The target is a T9SS type A sorting domain-containing protein from Chitinophagaceae bacterium LY-5, possibly a single domain of it. The binder is a 69-residue minibinder.

Target sequence: ATYTITWSTVLPIVLNNFYATAITCNKAHLNWHASNAVNFTHFEIEKSVDGMSYVNLATIPYNEMESKYSFYDNQLSNGNTYYRLKLVDRDGTFKYSKIIFITSSCNSKNITVFPNPLTTDVVNITGLNGKVQLELCDISGKIISRQTSSNYQERIDMAGLSSGIYILKVIDKNGRLLQSVRINKLK

Starting binder sequence: MKNYQNTLSIELDDISEPGFFEGKAYVFDSETDRLYEIPIKMRLPKGLSPNEIAEALRKEALRKLEELQ

Predicted structure:
Amino acid sequence: ATYTITWSTVLPIVLNNFYATAITCNKAHLNWHASNAVNFTHFEIEKSVDGMSYVNLATIPYNEMESKYSFYDNQLSNGNTYYRLKLVDRDGTFKYSKIIFITSSCNSKNITVFPNPLTTDVVNITGLNGKVQLELCDISGKIISRQTSSNYQERIDMAGLSSGIYILKVIDKNGRLLQSVRINKLK
Amino acid sequence: MKNYQNTLSIELDDISEPGFFEGKAYVFDSETDRLYEIPIKMRLPKGLSPNEIAEALRKEALRKLEELQ
């Protein structure tokens, strides 16, 4: 066996709070904090969809005057997406951060509304992907309202509507019906 | 109750070393601009795929979030 006695005037980079959020079902916001680095040059963001094979997404330079870093990944797949940072020193040696993952789905079957039954005037919708049209209809099919969304979550104001069953239709930018969701308004 | 599913990020310590996981989940609350760290310790069966590990960790993180509420 061998051992190595090392000491260094080089402080290793301190990486804190590496996490991601899904802003939309296909877009993630990566965040991390880093400090206390000497001879450190840059981060390389690596992405995987299977947790085993990683591809490089971006190179982010280290700035000694910055402690907070962020990056937007606009190409999330359905299911799990795994990220790691390659932490690169000036001499080309490197280490990896811990792997993080998030879960996302651009599947119409993941669109949910809550609360349902609705006992207040506002219903929340999650699981939206990209630009969609939200059509609220009564049980006869009469369109009550329309609104456009580019967000993962939305709220629909149902104040003034009678109690009863409503249908929320989620329609993509091409006019295709992605999902219909039944809303039971109790008051 | 907030829907945390799309804001939940989970740190994996080593997907290729099954057995005992010790790590964190991060939940970002954009309304208060607060980041919550939830420690996760659990035993995982040998032979799980990365996706199976991720799902087990996600379920545990959500369970712990329910305990905080």

The site spans several target strands and adjoining loops, including Asn17 to Ala22, Val49 to Met52, Asn80, Tyr82 and Lys98 to Ser104. The binder's first strand pairs with the target backbone at Phe101, its helix lies against target Tyr82 and Phe101, and its other strands reach target Tyr19.

All structures and binding effects here are computed, not measured. Each step alters the best design so far, called the reference, and changes always name binder residues.

## Step 1: Asp14→Glu and Glu37→Gln

These changes are predicted to boost affinity, and both carry forward. Glu37, on the third strand, only grazes target Asn17, whereas the Gln37 amide hydrogen-bonds to it. Loop position 14 makes no lasting contact either way. Binder Glu11 also gains a salt bridge to target Lys98, and binder Pro50 packs against target Tyr82. The new polar contacts plausibly help, but neither change is tested alone.

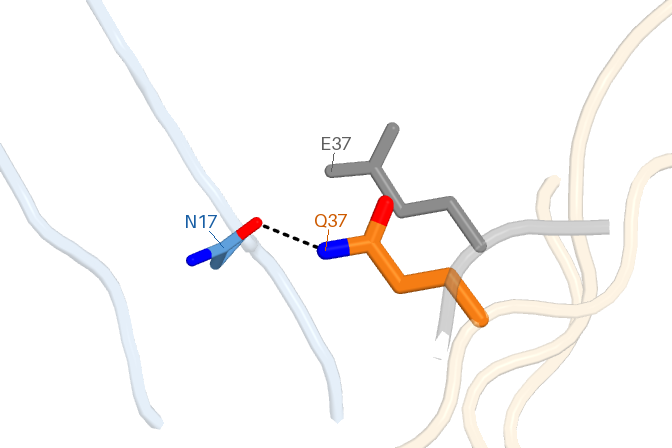
Glu37→Gln beside target Asn17, with the old side chain gray, the new one orange and the target blue. The close-ups each come from a single predicted structure, whose polar contacts are dashed; a bond that most other predictions lack is treated as absent in the text.

## Step 2: Leu8→Ile and Leu12→Pro

This variant's predicted affinity sinks far below the reference. Leu12, in the loop after the first strand, rests on target Tyr82, Ile99 and Phe101 and shares a backbone hydrogen bond with Ile99. Proline, which has no backbone NH, keeps only the Ile99 packing, a likely source of the loss. Binder Glu11 also loses its salt bridge, while position 8 stays peripheral.

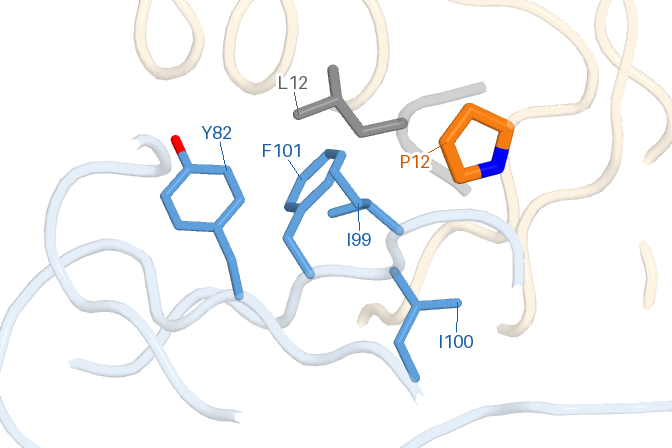
Leu12→Pro with target Tyr82, Ile99, Ile100 and Phe101.

## Step 3: Ser9→Asp and Leu12→Val

The modelled complex binds far less tightly than the reference. No reliable binding arrangement emerges, so only the old contacts offer clues. Ser9, on the first strand, hydrogen-bonds to the backbone of target Ala20, where a carboxylate may fit poorly. Valine may also be too short to replace leucine against the target's aromatic rings.

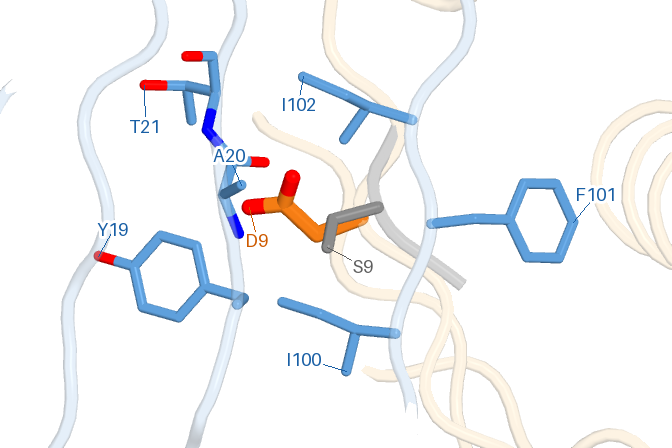
Ser9→Asp, overlaid on the reference pose, near target Tyr19, Ala20 and Phe101.

## Step 4: Leu8→Ile and Arg58→Gln

The pair is predicted to compromise affinity. On the helix, Arg58 packs against target Thr103, and glutamine substitutes a hydrogen bond. Ile8, on the first strand, brushes more target residues than leucine without settling on any. The new bond may not repay the lost packing, though either change could be responsible.

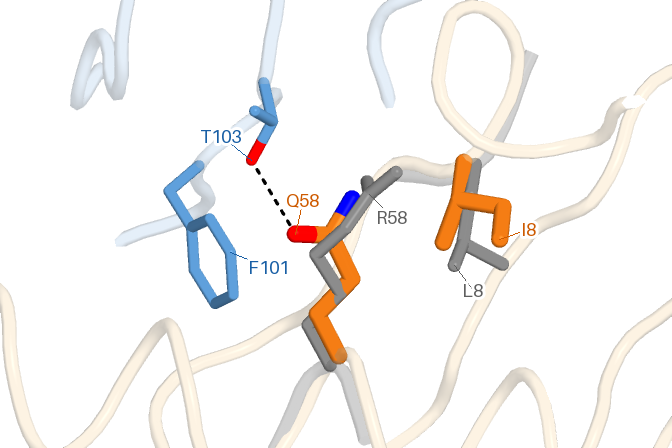
Leu8→Ile and Arg58→Gln with target Phe101 and Thr103.

## Step 5: Glu31→Val and Leu35→Tyr

The variant's computed affinity probably falls below the reference. Leu35, on the third strand, lies against target Asn17 and Tyr19. Tyrosine keeps only Tyr19, although binder Tyr26 gains a hydrogen bond to Asn17. Loop position 31 stays off the interface, so a poorer fit for the flat ring at 35 is a reasonable guess.

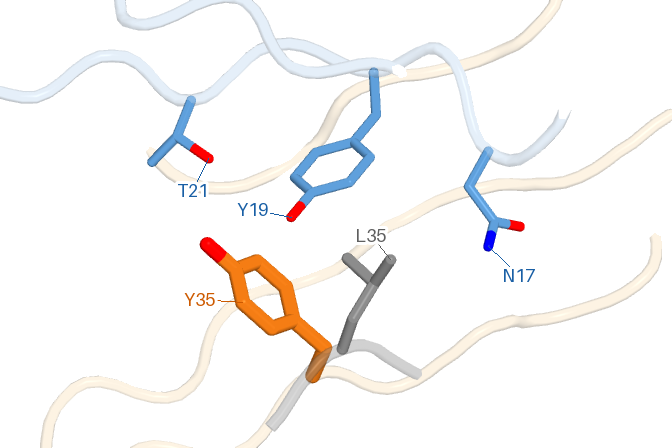
Leu35→Tyr with target Asn17, Tyr19 and Thr21.

## Step 6: Thr7→Ser and Glu17→Pro

This complex is expected to bind more tightly, and the variant becomes the reference. Both positions are in loops. Thr7 skims target Ala20 and Thr21, serine skims only Thr21, and binder position 17 has no stable contact. Binder Pro50 even loses its packing against target Tyr82. The contacts do not explain the gain, though proline might stiffen its loop.

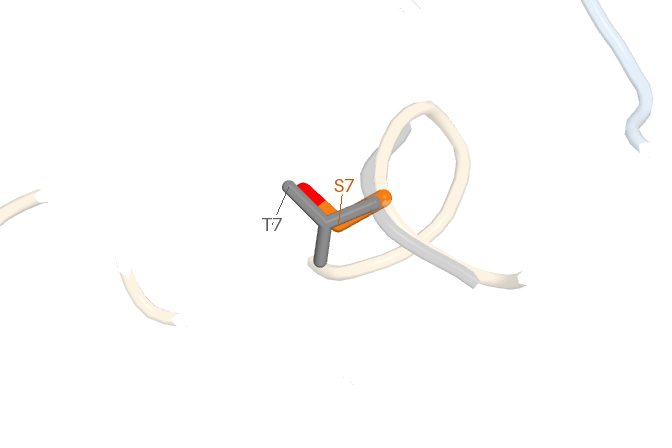
Thr7→Ser, with no target residue close enough to draw.

## Step 7: Ser7→Ala and Ala54→Leu

Together these changes sharply compromise predicted affinity. The variant cannot be placed on the target with confidence. Ser7 is marginal to the interface, but Ala54 sits where the helix meets target Tyr82 and Phe101. Leucine may crowd a space suited to a methyl group.

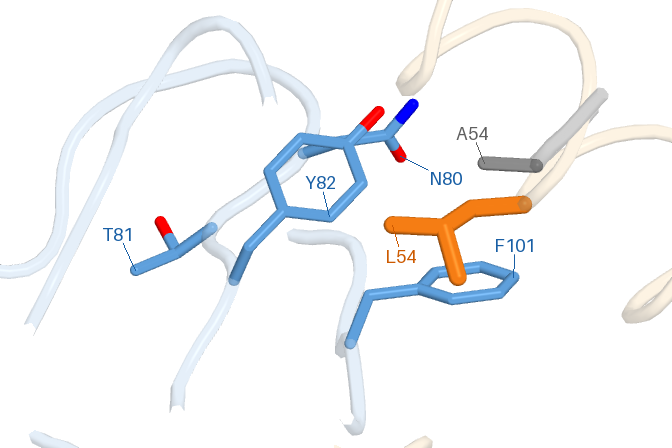
Ala54→Leu, overlaid on the reference pose, near target Asn80, Tyr82 and Phe101.

## Step 8: Tyr26→Phe and Arg58→Tyr

Predicted affinity drops below the reference. On the second strand, Phe26 still packs against target Asn17 and Tyr19 without the hydroxyl. Tyr58 keeps target Thr103 and adds Phe101, but binder Glu11 and Asp13 stop packing against target Lys98. That loss may outweigh the added aromatic contact.

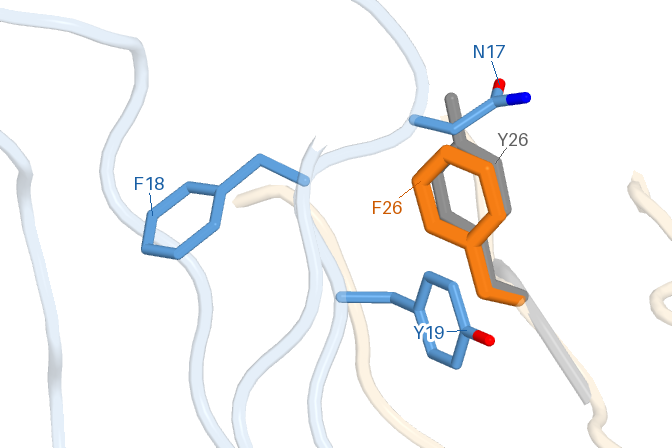
Tyr26→Phe near target Asn17, Phe18 and Tyr19, with the old binder overlaid on the new pose.

## Step 9: Leu8→Met and Asp13→Glu

The modelled complex binds more tightly, and both changes join the reference. In the loop, Glu13 keeps aspartate's packing and salt bridge with target Lys98. Met8 remains peripheral, adding a light touch on target Ala20. Binder Pro50 regains packing against target Tyr82, while binder Ser9 and Leu12 lose theirs against target Tyr19 and Ile99, respectively. Glutamate's extra reach may ease the salt bridge, but the contacts give no clear cause.

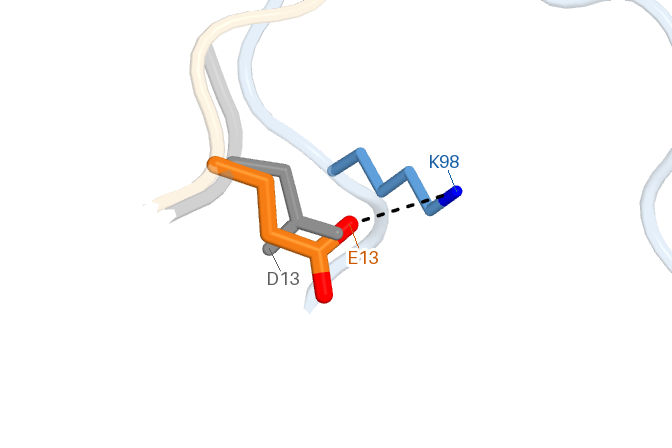
Asp13→Glu beside target Lys98.

## Step 10: Phe21→Trp and Phe28→Thr

These second-strand changes are predicted to reduce affinity. Phe28 rests on target Thr21, which the smaller threonine hardly reaches. Binder position 21 has no steady contact with either ring. Binder Glu11 loses its salt bridge, and binder Leu12 and Pro50 lose packing against target Tyr82, suggesting a wider shift in fit.

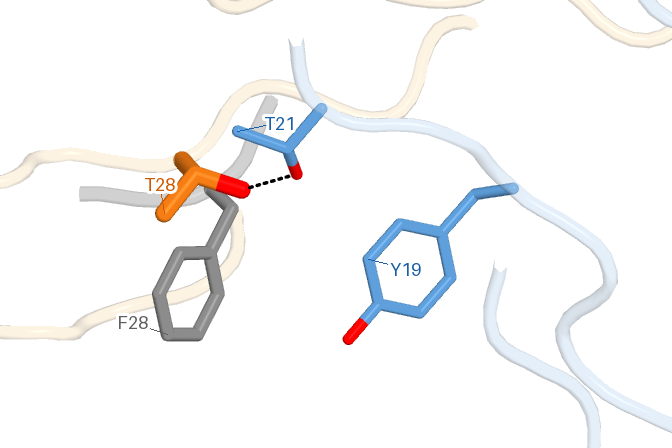
Phe28→Thr with target Tyr19 and Thr21.

## Step 11: Phe21→Tyr and Asp33→Gly

Computed affinity probably stays level with the reference, and neither change is kept. These positions, on the second and third strands, make no lasting target contact before or after, consistent with the neutral result.

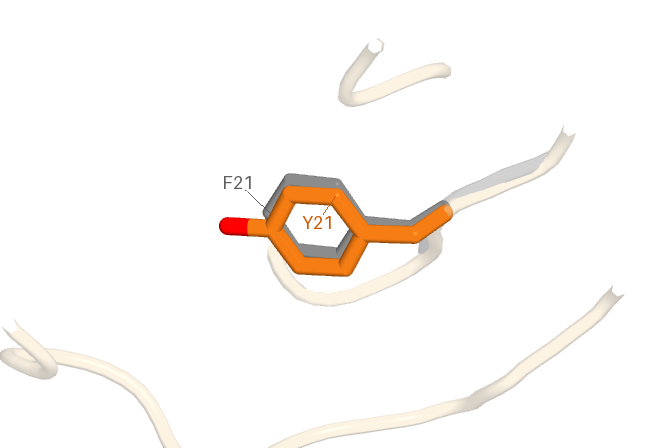
Phe21→Tyr, with no target residue near enough to show.

## Step 12: Asn6→Tyr and Pro18→Asp

The complex is predicted to bind far less tightly than the reference. Asn6 lightly touches target Ala22, Thr103 and Ser104, and tyrosine loses even that. Binder position 18 stays off the interface, while binder Ser7 gains a hydrogen bond to the backbone of target Ala22. These contacts do not account for so large a drop, which might reflect altered shapes in the two changed loops.

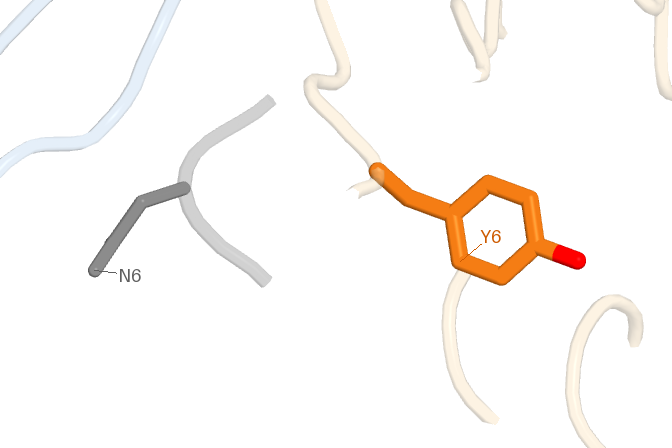
Asn6→Tyr, with the old binder overlaid on the new pose and no target residue close enough to draw.

## Step 13: Ile10→Ser and Pro50→Met

This pair severely weakens predicted affinity. Ser10 retains the first strand's backbone hydrogen bond and packing with target Phe101, but offers much less nonpolar surface. On the helix, Met50 keeps target Gly51 and Tyr82 but loses Met52. Poorer burial, the loss of proline's rigidity, or both may be responsible.

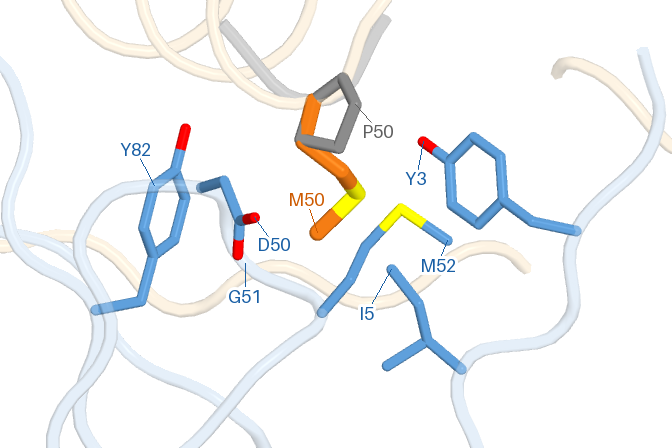
Pro50→Met near target Gly51, Met52 and Tyr82, with the old binder overlaid on the new pose.

## Step 14: Ile10→Phe and Leu57→Val

The variant's modelled affinity sinks far below the reference. Strand position 10 and helix position 57 both still meet target Phe101, but binder Leu12 loses its packing against target Tyr82 and Phe101. Shifting bulk from helix to strand seems to disturb this hydrophobic cluster.

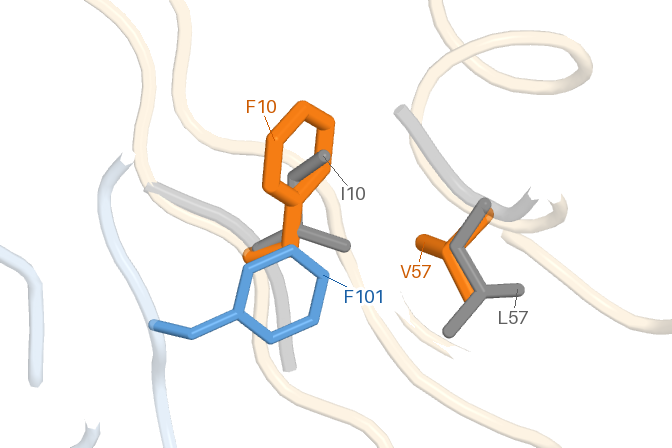
Ile10→Phe and Leu57→Val around target Phe101.

## Step 15: Met8→Phe and Leu12→Phe

This complex is expected to bind about as tightly as the reference, which stands. Phe12 preserves the backbone bond to target Ile99 and contact with Phe101, exchanging Tyr82 packing for Ile99. Phe8 stays marginal. Among other shifts, binder Glu55 gains a hydrogen bond to target Asn80 and binder Pro50 loses its Tyr82 packing, so gains and losses may cancel.

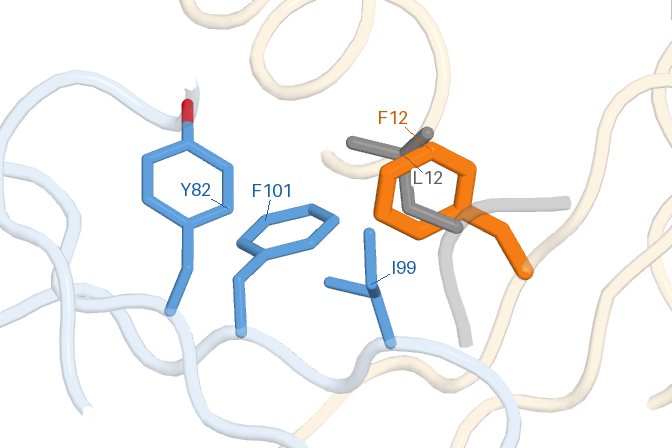
Leu12→Phe with target Tyr82, Ile99 and Phe101.

## Step 16: Ile10→Phe and Ala54→Leu

These changes greatly compromise computed affinity. No dependable pose is found. Both original residues press against target Phe101, so enlarging them probably overfills the space around its ring. Each change has already accompanied a large predicted loss, though never alone.

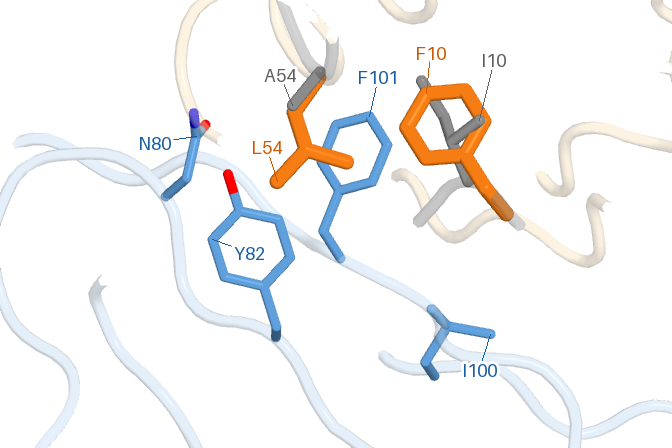
Ile10→Phe and Ala54→Leu, overlaid on the reference pose, near target Tyr82 and Phe101.

## Step 17: Met8→Asn and Ala54→Phe

Predicted affinity falls far below the reference. The variant's placement is uncertain, leaving its contacts unknown. Asparagine makes a peripheral strand position polar, but the likelier problem is a bulky ring where Ala54 fits against target Tyr82 and Phe101.

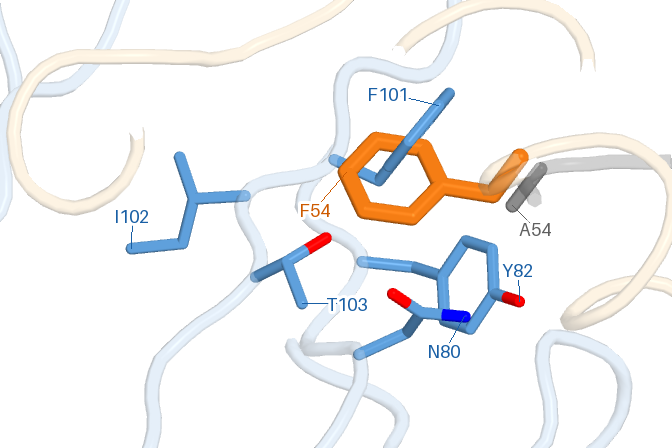
Ala54→Phe, overlaid on the reference pose, near target Asn80, Tyr82 and Phe101.

## The resulting design

The best design comes from step 9 and is predicted to bind far better than the start. It carries Thr7→Ser, Leu8→Met, Asp13→Glu, Asp14→Glu, Glu17→Pro and Glu37→Gln.

Final binder sequence: MKNYQNSMSIELEEISPPGFFEGKAYVFDSETDRLYQIPIKMRLPKGLSPNEIAEALRKEALRKLEELQ

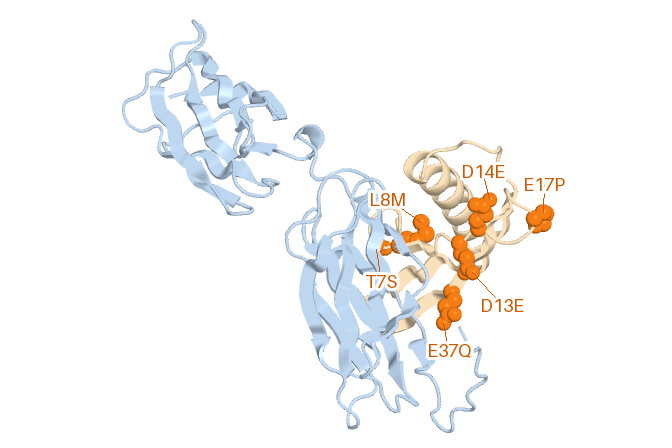
The final complex, with the target pale blue, the binder pale orange and side chains that differ from the start as orange spheres.

Because changes come in pairs, preferences at single positions are inferences. The predictions favor backbone pairing from binder positions 10 and 12 to target Phe101 and Ile99, within a closely fitted nonpolar cluster around target Tyr82 and Phe101. The binder supplies Ile10, leucine or possibly phenylalanine at 12, Pro50, a small Ala54 and Leu57.

Around that core, they favor acidic binder residues at 11 and 13 for target Lys98, and hydrogen bonds from binder Ser9 to target Ala20 and from binder Asn51 to target Asn80 and Tyr82. Binder Tyr26, Phe28 and Leu35 cover target Asn17, Tyr19 and Thr21, and the long binder Arg58 reaches target Thr103.

In the binder, the predictions argue most strongly against bulk at 54, serine or phenylalanine at 10, and proline or valine at 12.